# Fitting a helical minibinder to a ribosomal subunit interface protein

This site poses a problem of mixed chemistry. Two helices of the target, a ribosomal subunit interface protein from Cellvibrionaceae, present alanines, a cysteine, a proline and a tyrosine, bordered by lysines on one side and acidic residues on another. A binder has to cover the nonpolar surface while accommodating both kinds of charge.

Target sequence: MQINLSGHHVEVTEALRQCVHAKLSKVFSHNPSLSSISVVLNVEPKQQSVEMITQFMGTQVAIRAVAQDLYEAIPSAAKKLEAALKHRKGQVKSHGNTRVSDNITDGLSVAANVSDEEVNNVA

Starting binder, an 89-residue minibinder: SERRRVLKELERLLGRLESLMEEDDEDFIRAFFAAQAEESSNERIKRFFEKYLRRLERARGDKEKRQEILEEAARELREMIRRARAAAQ

Computed backbone of the complex, before any changes:
């Protein structure tokens, strides 16, 4: 698993790299199909930002987090990335293999059980 | 001035440290302390983060002790800020 880390207006020290790796190692652990994540750190006078881009389930997923410093932006970016990957996972599941339980059951049993593999009252 | 710059840095670090008390990722917490120690040009701040990094390393896997260490670090940082404010007057 690979992290391509670069800085714009900031030197990427080993310690800064370790902060990024700590957060992204959890993202790789939760999403083992990932091969690499590209990370750009950006420092400007009023704000600092982190951009993360990866390929996941046949598409590019990209996020950006902004904060007052990178040590706040890095955790925020990792959280946003994991949420985006989860969302993509839900899209692929709906597109490629629609579960029939949402449409087969009486409408009453569907609302509470959405998003699982078997949706009717077993979801 | 250098004293005002150091004071602003201490205040920023206190805010970050207080946010870290809600952080569950101990690897990130240790990396943050290592980063501050590596990046600081102020020897007192550098030694502060090095001291607490060593204590965090010894407390690996112990969330209660980790939280105690972070609270102690915050108290010491507040004292450093108090002294720096008095000296800047």
């Amino acid at each position: 698993m690979q992290i391509n880390l670069s800085g714009h207006h900031v030197e990427v020290t080993e310690a800064l790299r370790q902060c990024v790796h700590a957060k992204l190692s959890k993202v790789f652990s939760h999403n083992p199909s990932l091969s690499s994540i590209s990370v750009v750190l950006n420092v400007e006078p009023k704000q600092q930002s982190v951009e993360m881009i990866t390929q996941f389930m046949g598409t590019q997923v990209a996020i950006r987090a902004v904060a007052q410093d990178l040590y706040e932006a890095i955790p925020s970016a990792a959280k946003k990335l994991e949420a985006a990957l989860k969302h993509r996972k839900g899209q692929v599941k709906s597109h490629g293999n629609t579960r029939v339980s949402d449409n087969i059951t009486d409408g009453l049993s569907v609302a509470a059980n959405v998003s699982d593999e078997e949706v009717n009252n077993v979801a | 001035s250098e004293r005002r710059r150091v004071l602003k840095e201490l205040e920023r670090l206190l805010g970050r440290l207080e946010s870290l008390m809600e952080e569950d990722d101990e690897d990130f917490i240790r990396a943050f302390f290592a980063a501050q120690a590596e990046e600081s040009s102020n020897e007192r701040i550098k030694r502060f983060f090095e001291k607490y990094l060593r204590r965090l390393e010894r407390a690996r896997g112990d969330k209660e002790k980790r939280q105690e260490i972070l609270e102690e670090a915050a108290r010491e940082l507040r004292e450093m800020i108090r002294r720096a404010r008095a000296a800047a007057q």

The structures are computed and every binding outcome is inferred from them, with nothing measured.

At the start, the binder's helix 2 lays Phe28, Ala31, Phe32 and Ala35 against the target, and its Glu39 hydrogen-bonds to target Tyr71. Arg12 and Arg16 on helix 1 form salt bridges with target Asp69, while Glu23, in the connecting loop, pairs with target Lys23. All substitutions are in the binder, and each mutant is built on and compared with the best design so far.

## Helix 2 and the charged rim

The first mutant combines alanine 31 to valine, glutamate 64 to arginine and arginine 82 to glutamate, and predicted affinity goes down. Val31 touches target Gln18 and Cys19 just as alanine does, and the two charge reversals on helix 4 make no lasting contact. Binder Asp25 even gains a salt bridge to target Lys23, so the contacts do not explain the decline.

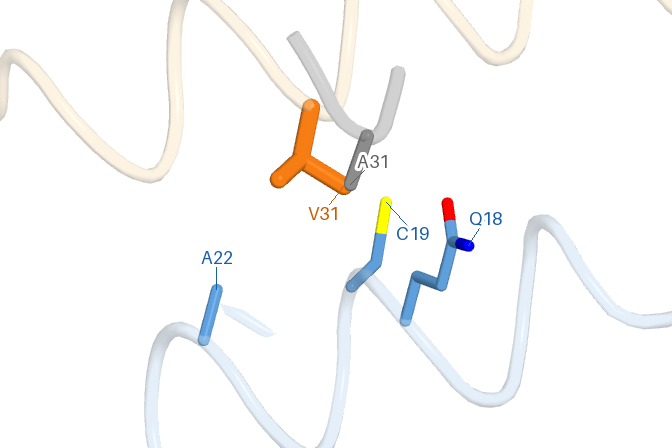
Alanine 31 to valine beside target Gln18, Cys19 and Ala22, with the old side chain gray, the new one orange and the target's residues blue. Each close-up shows one of several predicted models, with close polar atoms joined by dashes; the text follows the consensus of the predictions, so the two can differ.

With arginine 16 to methionine, glutamate 23 to lysine and aspartate 27 to glutamine, computed affinity falls sharply, and the binder has no reliable placement. Methionine cannot replace the salt bridge to target Asp69, and the new lysine would face the like charge of target Lys23. Either could be responsible.

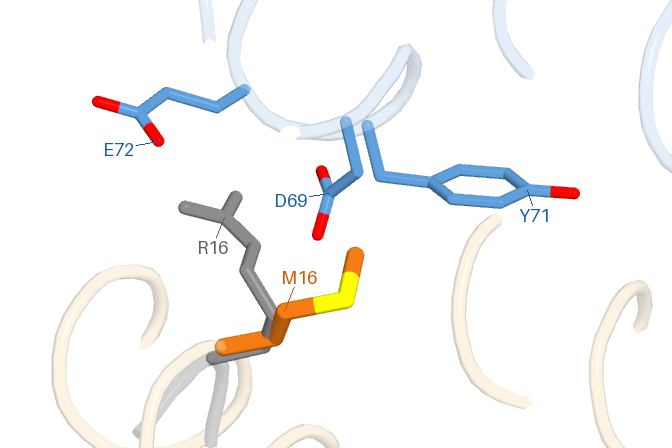
Arginine 16 to methionine, overlaid on the earlier design's pose, near target Asp69, Tyr71 and Glu72.

Changing aspartate 27 to alanine, phenylalanine 28 to aspartate and glutamate 38 to serine makes the modelled interaction much weaker, with no dependable binding mode. Asp27 and Glu38 only graze the target, whereas Phe28 rests on target Cys19, Lys23 and Pro75. Putting a carboxylate in place of that ring is the likeliest cause.

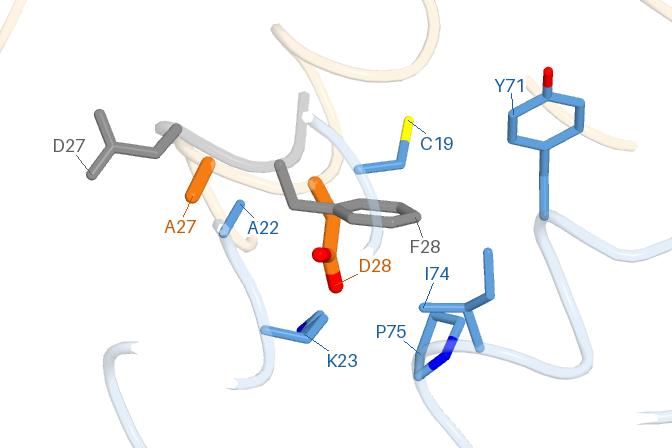
Phenylalanine 28 to aspartate and aspartate 27 to alanine, overlaid on the earlier pose, with target Cys19, Ala22, Lys23, Tyr71 and Pro75.

Arginine 12 to tyrosine, phenylalanine 32 to leucine and glutamate 39 to methionine give a far worse predicted binder, whose position is uncertain. Together they remove a salt bridge to target Asp69, an aromatic contact with target Tyr71 and the hydrogen bond to that tyrosine. We cannot separate these losses.

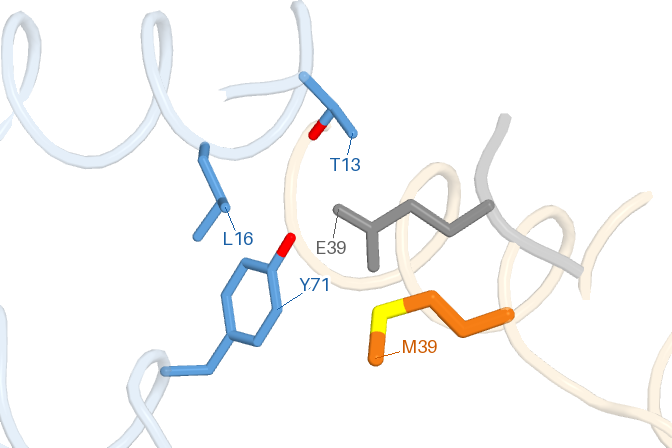
Glutamate 39 to methionine near target Thr13, Leu16 and Tyr71.

For arginine 16 to valine, glutamate 23 to alanine and aspartate 27 to serine, the computed outcome is strongly negative, and no convincing complex forms. This time no repelling charge is introduced, which suggests that simply giving up the salt bridges to target Asp69 and Lys23 is costly.

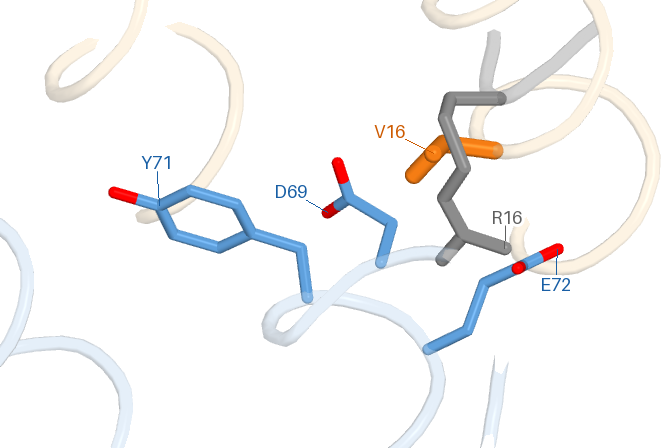
Arginine 16 to valine near target Asp69, Tyr71 and Glu72.

## The surface around target Tyr71 and Pro75

With phenylalanine 28 to tryptophan, glutamine 36 to methionine and glutamate 43 to proline, predicted affinity goes up. The larger ring keeps the old contacts and also reaches target Tyr71 and Ile74. Met36 settles against Tyr71, which glutamine only brushes, and its flexible thioether suits an aromatic surface. Pro43, on helix 3, stays off the target. Binder Asp25 gains a salt bridge to target Lys23, while Ala31 loses target Gln18. Added nonpolar contact plausibly explains the gain, and this becomes the best design so far.

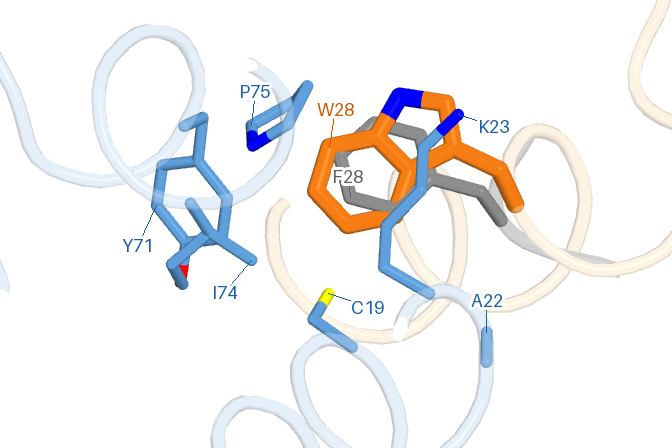
Phenylalanine 28 to tryptophan among target Cys19, Lys23, Tyr71, Ile74 and Pro75.

The mutant with serine 19 to alanine, tryptophan 28 to phenylalanine and alanine 87 to leucine roughly matches it in computed affinity. Neither position 19 nor 87 makes a lasting contact. Phe28 gives up target Ile74 but keeps Tyr71; binder Ala31 regains target Gln18, and Glu38 loses target Ala15. Tryptophan's extra reach thus seems dispensable, although the tryptophan design is retained.

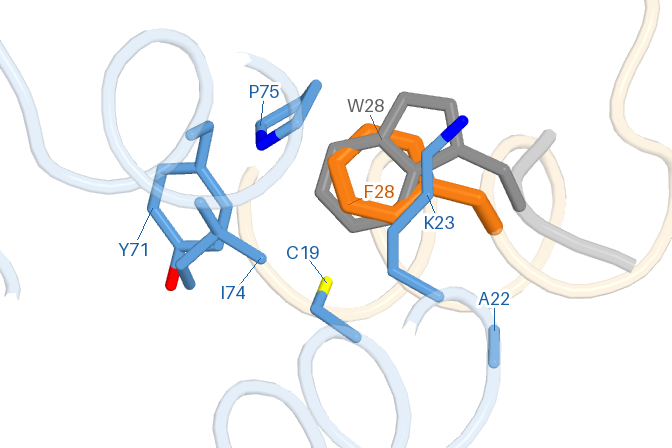
Tryptophan 28 to phenylalanine among target Cys19, Lys23, Tyr71, Ile74 and Pro75.

Relative to that design, methionine 36 to proline, glutamate 38 to leucine and glutamate 39 to tyrosine greatly weaken the predicted interaction and leave the docking unresolved. Proline would strain helix 2 and remove the methionine from target Tyr71. The two glutamates' hydrogen bonds, to the backbone of target Ala15 and to Tyr71, are forfeited too.

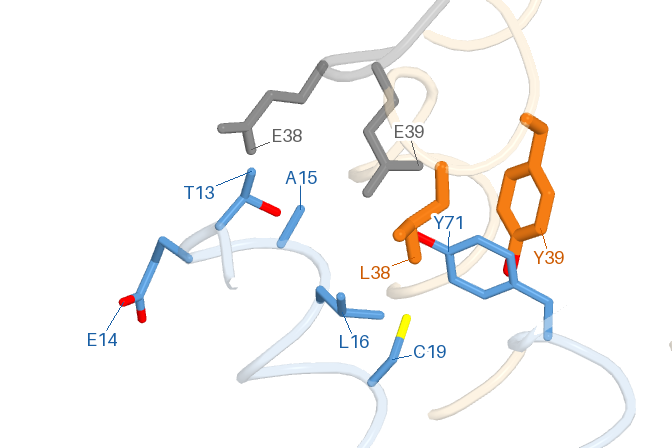
Glutamate 38 to leucine and glutamate 39 to tyrosine, overlaid on the earlier pose, near target Thr13, Glu14, Ala15 and Tyr71.

Arginine 16 to histidine, alanine 31 to phenylalanine and glutamate 38 to leucine yield a much poorer binder in the model, with no trustworthy orientation. Histidine is short and mostly neutral, a poor partner for target Asp69. Phenylalanine may also be too bulky where alanine sits against target Cys19, and leucine cannot hydrogen-bond to target Ala15.

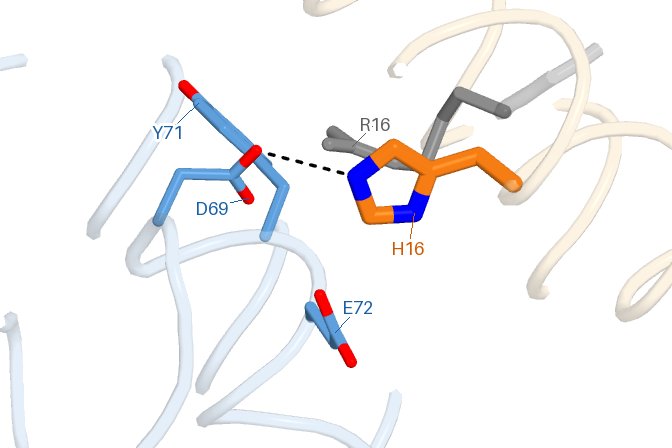
Arginine 16 to histidine near target Asp69, Tyr71 and Glu72.

## Along the target helix from Glu14 to Lys26

For leucine 20 to isoleucine, tryptophan 28 to phenylalanine and glutamate 38 to methionine, the computed outcome is positive. Ile20, on helix 1, just reaches target Tyr71, and Phe28 keeps target Cys19, Lys23 and Pro75 while releasing Tyr71 and Ile74. Met38 trades the hydrogen bond at target Ala15 for packing against Glu14, perhaps relieving repulsion between two acids.

The rest of the interface shifts as well. Binder Arg16, Ser19 and Glu23 gain packing against target Asp69, Glu72 and Pro75, respectively. Binder Arg12 loses its salt bridge, and Ala31 and Ala35 ease away from target Cys19 and Tyr71. No single substitution can take the credit, and all three are carried forward.

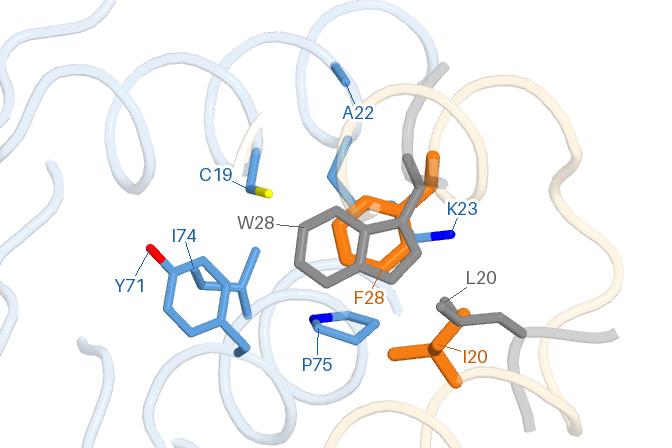
Tryptophan 28 to phenylalanine and leucine 20 to isoleucine, with target Cys19, Lys23, Tyr71, Ile74 and Pro75.

With glutamate 22 to aspartate, glutamate 23 to aspartate and alanine 31 to valine, predicted affinity rises. Asp22 stays off the target, and Asp23 keeps the salt bridge to target Lys23 while losing Pro75. Valine's two extra methyl groups fit against target Gln18, Cys19 and Ala22, which alanine now only skims, though binder Phe32 loosens from target Tyr71. The same valine accompanied a decline in the first mutant, so any benefit may depend on its setting. This is now the best design so far.

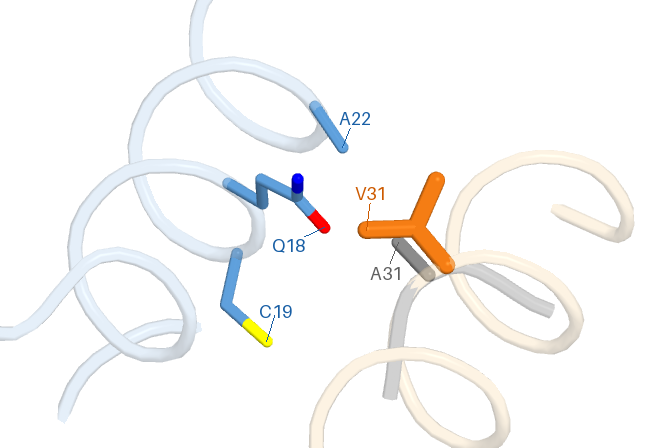
Alanine 31 to valine against target Gln18, Cys19 and Ala22.

A mutant carrying arginine 16 to glutamine, phenylalanine 32 to isoleucine and methionine 36 to tyrosine has far lower computed affinity and no credible placement. Phe32 is only lightly engaged, so suspicion falls on the lost charge opposite target Asp69 and on a rigid ring replacing methionine against target Tyr71.

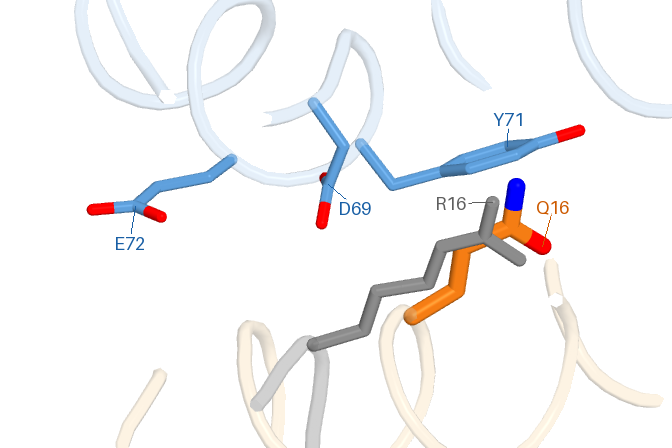
Arginine 16 to glutamine near target Asp69, Tyr71 and Glu72.

Changing aspartate 25 to tyrosine, valine 31 to glutamine and methionine 38 to arginine makes the modelled interaction much weaker, and the arrangement becomes uncertain. Asp25, in the loop, now pairs with target Lys26, which tyrosine cannot do by charge. The other substitutions put polar groups where nonpolar ones cover the target helix from Glu14 to Ala22, so all three may contribute.

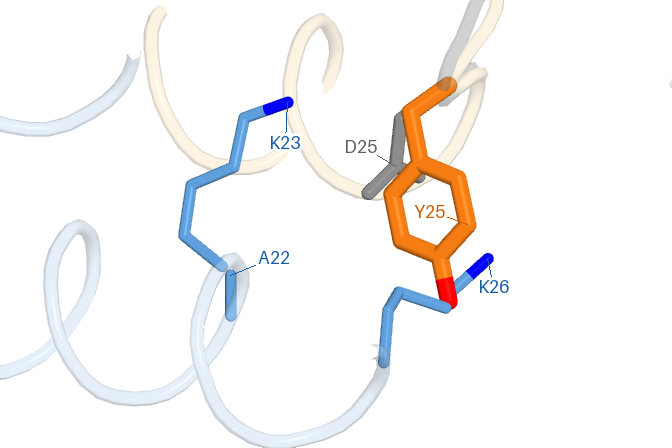
Aspartate 25 to tyrosine, overlaid on the earlier pose, near target Ala22, Lys23 and Lys26.

Valine 31 to isoleucine, phenylalanine 32 to methionine and methionine 36 to phenylalanine produce a far worse predicted binder. Met32 contacts target Cys19 and Tyr71, Phe36 lies against Tyr71, and binder Phe28 gains target Ala22. But Ile31 only grazes target Gln18 and Ala22, binder Arg16 loses target Asp69, and Asp25 loses its packing on target Lys26. Reshaping the nonpolar center apparently disturbs the charged edges.

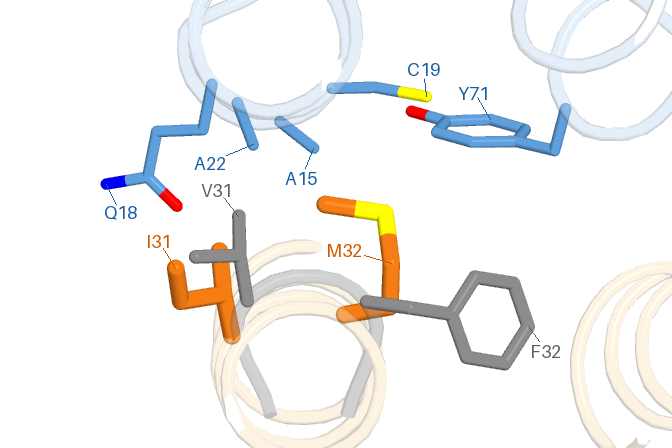
Phenylalanine 32 to methionine and valine 31 to isoleucine, with target Ala15, Gln18, Cys19, Ala22 and Tyr71.

For phenylalanine 28 to histidine, alanine 35 to serine and methionine 36 to phenylalanine, the computed result is heavily negative, without a well-defined complex. Histidine brings polarity to the patch at target Cys19 and Pro75, as serine does opposite target Ala15, and burying either is probably costly. Phenylalanine also displaces the methionine on target Tyr71.

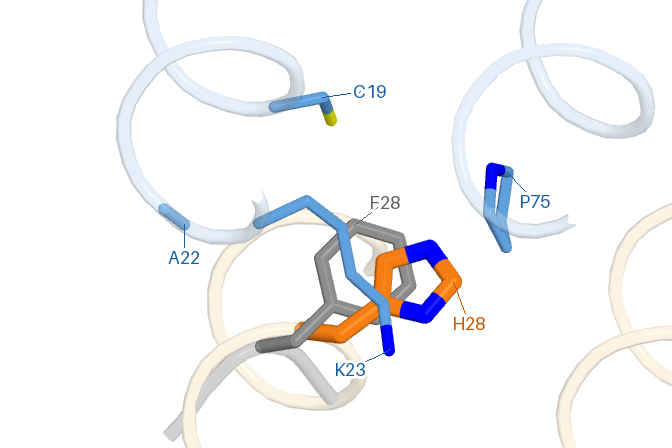
Phenylalanine 28 to histidine, overlaid on the earlier pose, with target Cys19, Ala22, Lys23 and Pro75.

## The edges of the interface and the packing between them

With arginine 16 to asparagine, aspartate 23 to glutamine and valine 31 to histidine, predicted affinity drops steeply and the binder finds no reliable position. Neutral amides cannot reproduce the salt bridges to target Asp69 and Lys23, and histidine may crowd the shallow surface at target Cys19 and Ala22.

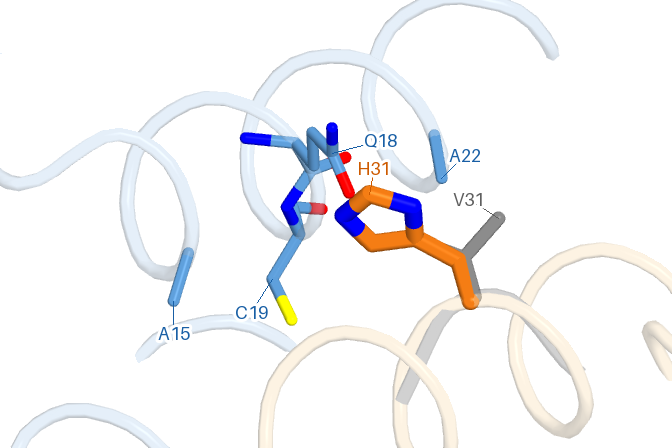
Valine 31 to histidine, overlaid on the earlier pose, near target Ala15, Gln18, Cys19 and Ala22.

The mutant with aspartate 25 to serine, alanine 35 to valine and glutamate 39 to aspartate shows a large decrease in computed affinity, and its docking is unresolved. Serine gives up the salt bridge to target Lys26, and valine adds bulk against target Ala15. Aspartate keeps the charge but may be too short to hydrogen-bond to target Tyr71.

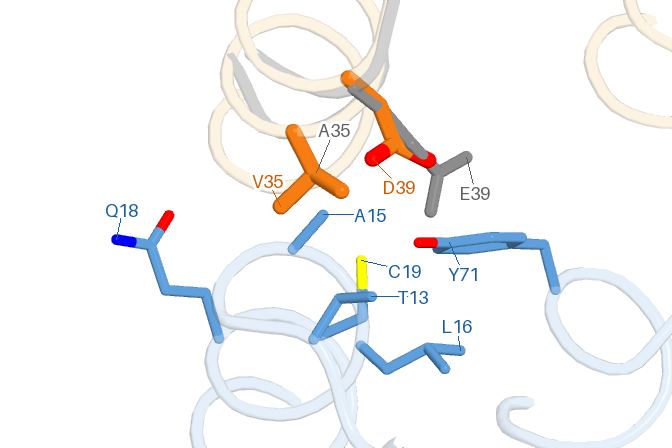
Glutamate 39 to aspartate and alanine 35 to valine, overlaid on the earlier pose, near target Thr13, Ala15, Cys19 and Tyr71.

Relative to the best design so far, arginine 16 to tyrosine, serine 19 to tyrosine and aspartate 27 to glutamate make the predicted interaction far weaker. Tyr16 keeps target Tyr71 but loses Asp69, and Glu27 drops the salt bridge that aspartate now makes with target Lys26. Binder Asp25 also loses packing there. Tyr19 reaches beyond target Glu72 to Pro75 and binder Phe32 regains target Tyr71, but this extra packing seems not to pay for two lost ion pairs.

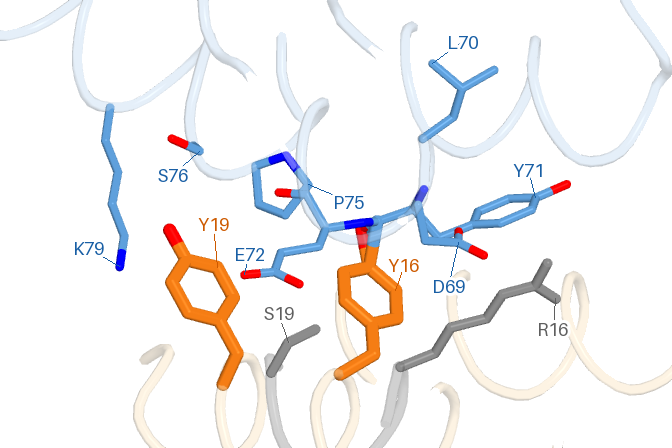
Arginine 16 to tyrosine and serine 19 to tyrosine, with target Asp69, Tyr71, Glu72 and Pro75.

Phenylalanine 28 to glycine, valine 31 to glutamate and glutamate 39 to leucine give a much worse binder by prediction, with no dependable binding mode. Glycine removes the ring from target Cys19 and Pro75, glutamate puts charge into close packing, and leucine cannot hydrogen-bond to target Tyr71. Any of these could be damaging.

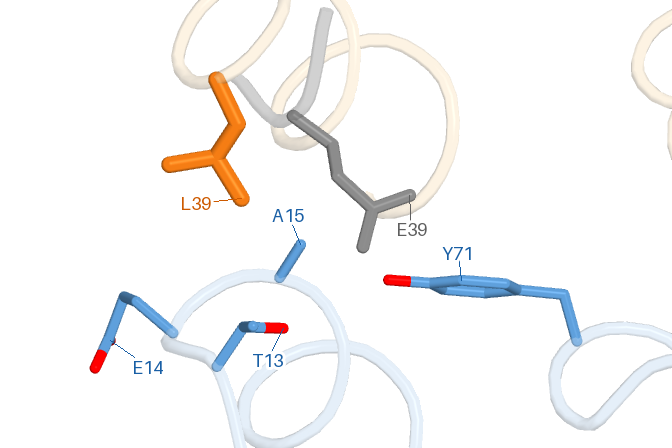
Glutamate 39 to leucine, overlaid on the earlier pose, near target Thr13, Glu14, Ala15 and Tyr71.

## The whole interface

The best design overall is the mutant that introduced Asp22, Asp23 and Val31, and it inherits Ile20, Met36, Met38 and Pro43. Its interface is confidently modelled, and it is predicted to bind far better than the starting design.

Final sequence: SERRRVLKELERLLGRLESIMDDDDEDFIRVFFAAMAMESSNPRIKRFFEKYLRRLERARGDKEKRQEILEEAARELREMIRRARAAAQ

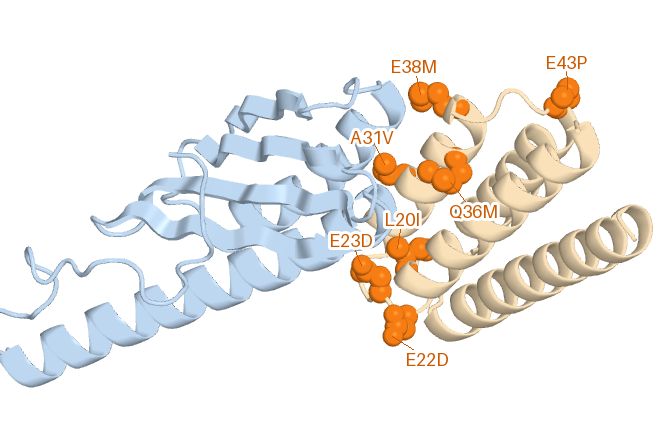
The final complex, with the target pale blue, the binder pale orange and side chains that differ from the start as orange spheres.

Because substitutions came in groups, each positional preference is an inference. The predictions favor a nonpolar center on the binder's helix 2: phenylalanine or tryptophan at 28 over target Cys19, Lys23 and Pro75, a compact valine at 31 against target Gln18, Cys19 and Ala22, and alanine at 35 against target Ala15. Methionines suit position 36, on target Tyr71, and position 38, on target Glu14 and Ala15.

Around that center they favor matched charges. Arg16 pairs with target Asp69, and every mutant replacing it is predicted to be far worse. An acid at 23 meets target Lys23, aspartates at 25 and 27 meet target Lys26, and Glu39 has the reach to hydrogen-bond to target Tyr71. The predictions argue against polar or bulky residues at 31 and 35, polar or tiny ones at 28, proline or aromatic rings at 36, and extra packing bought at the expense of the salt bridges to target Asp69, Lys23 and Lys26.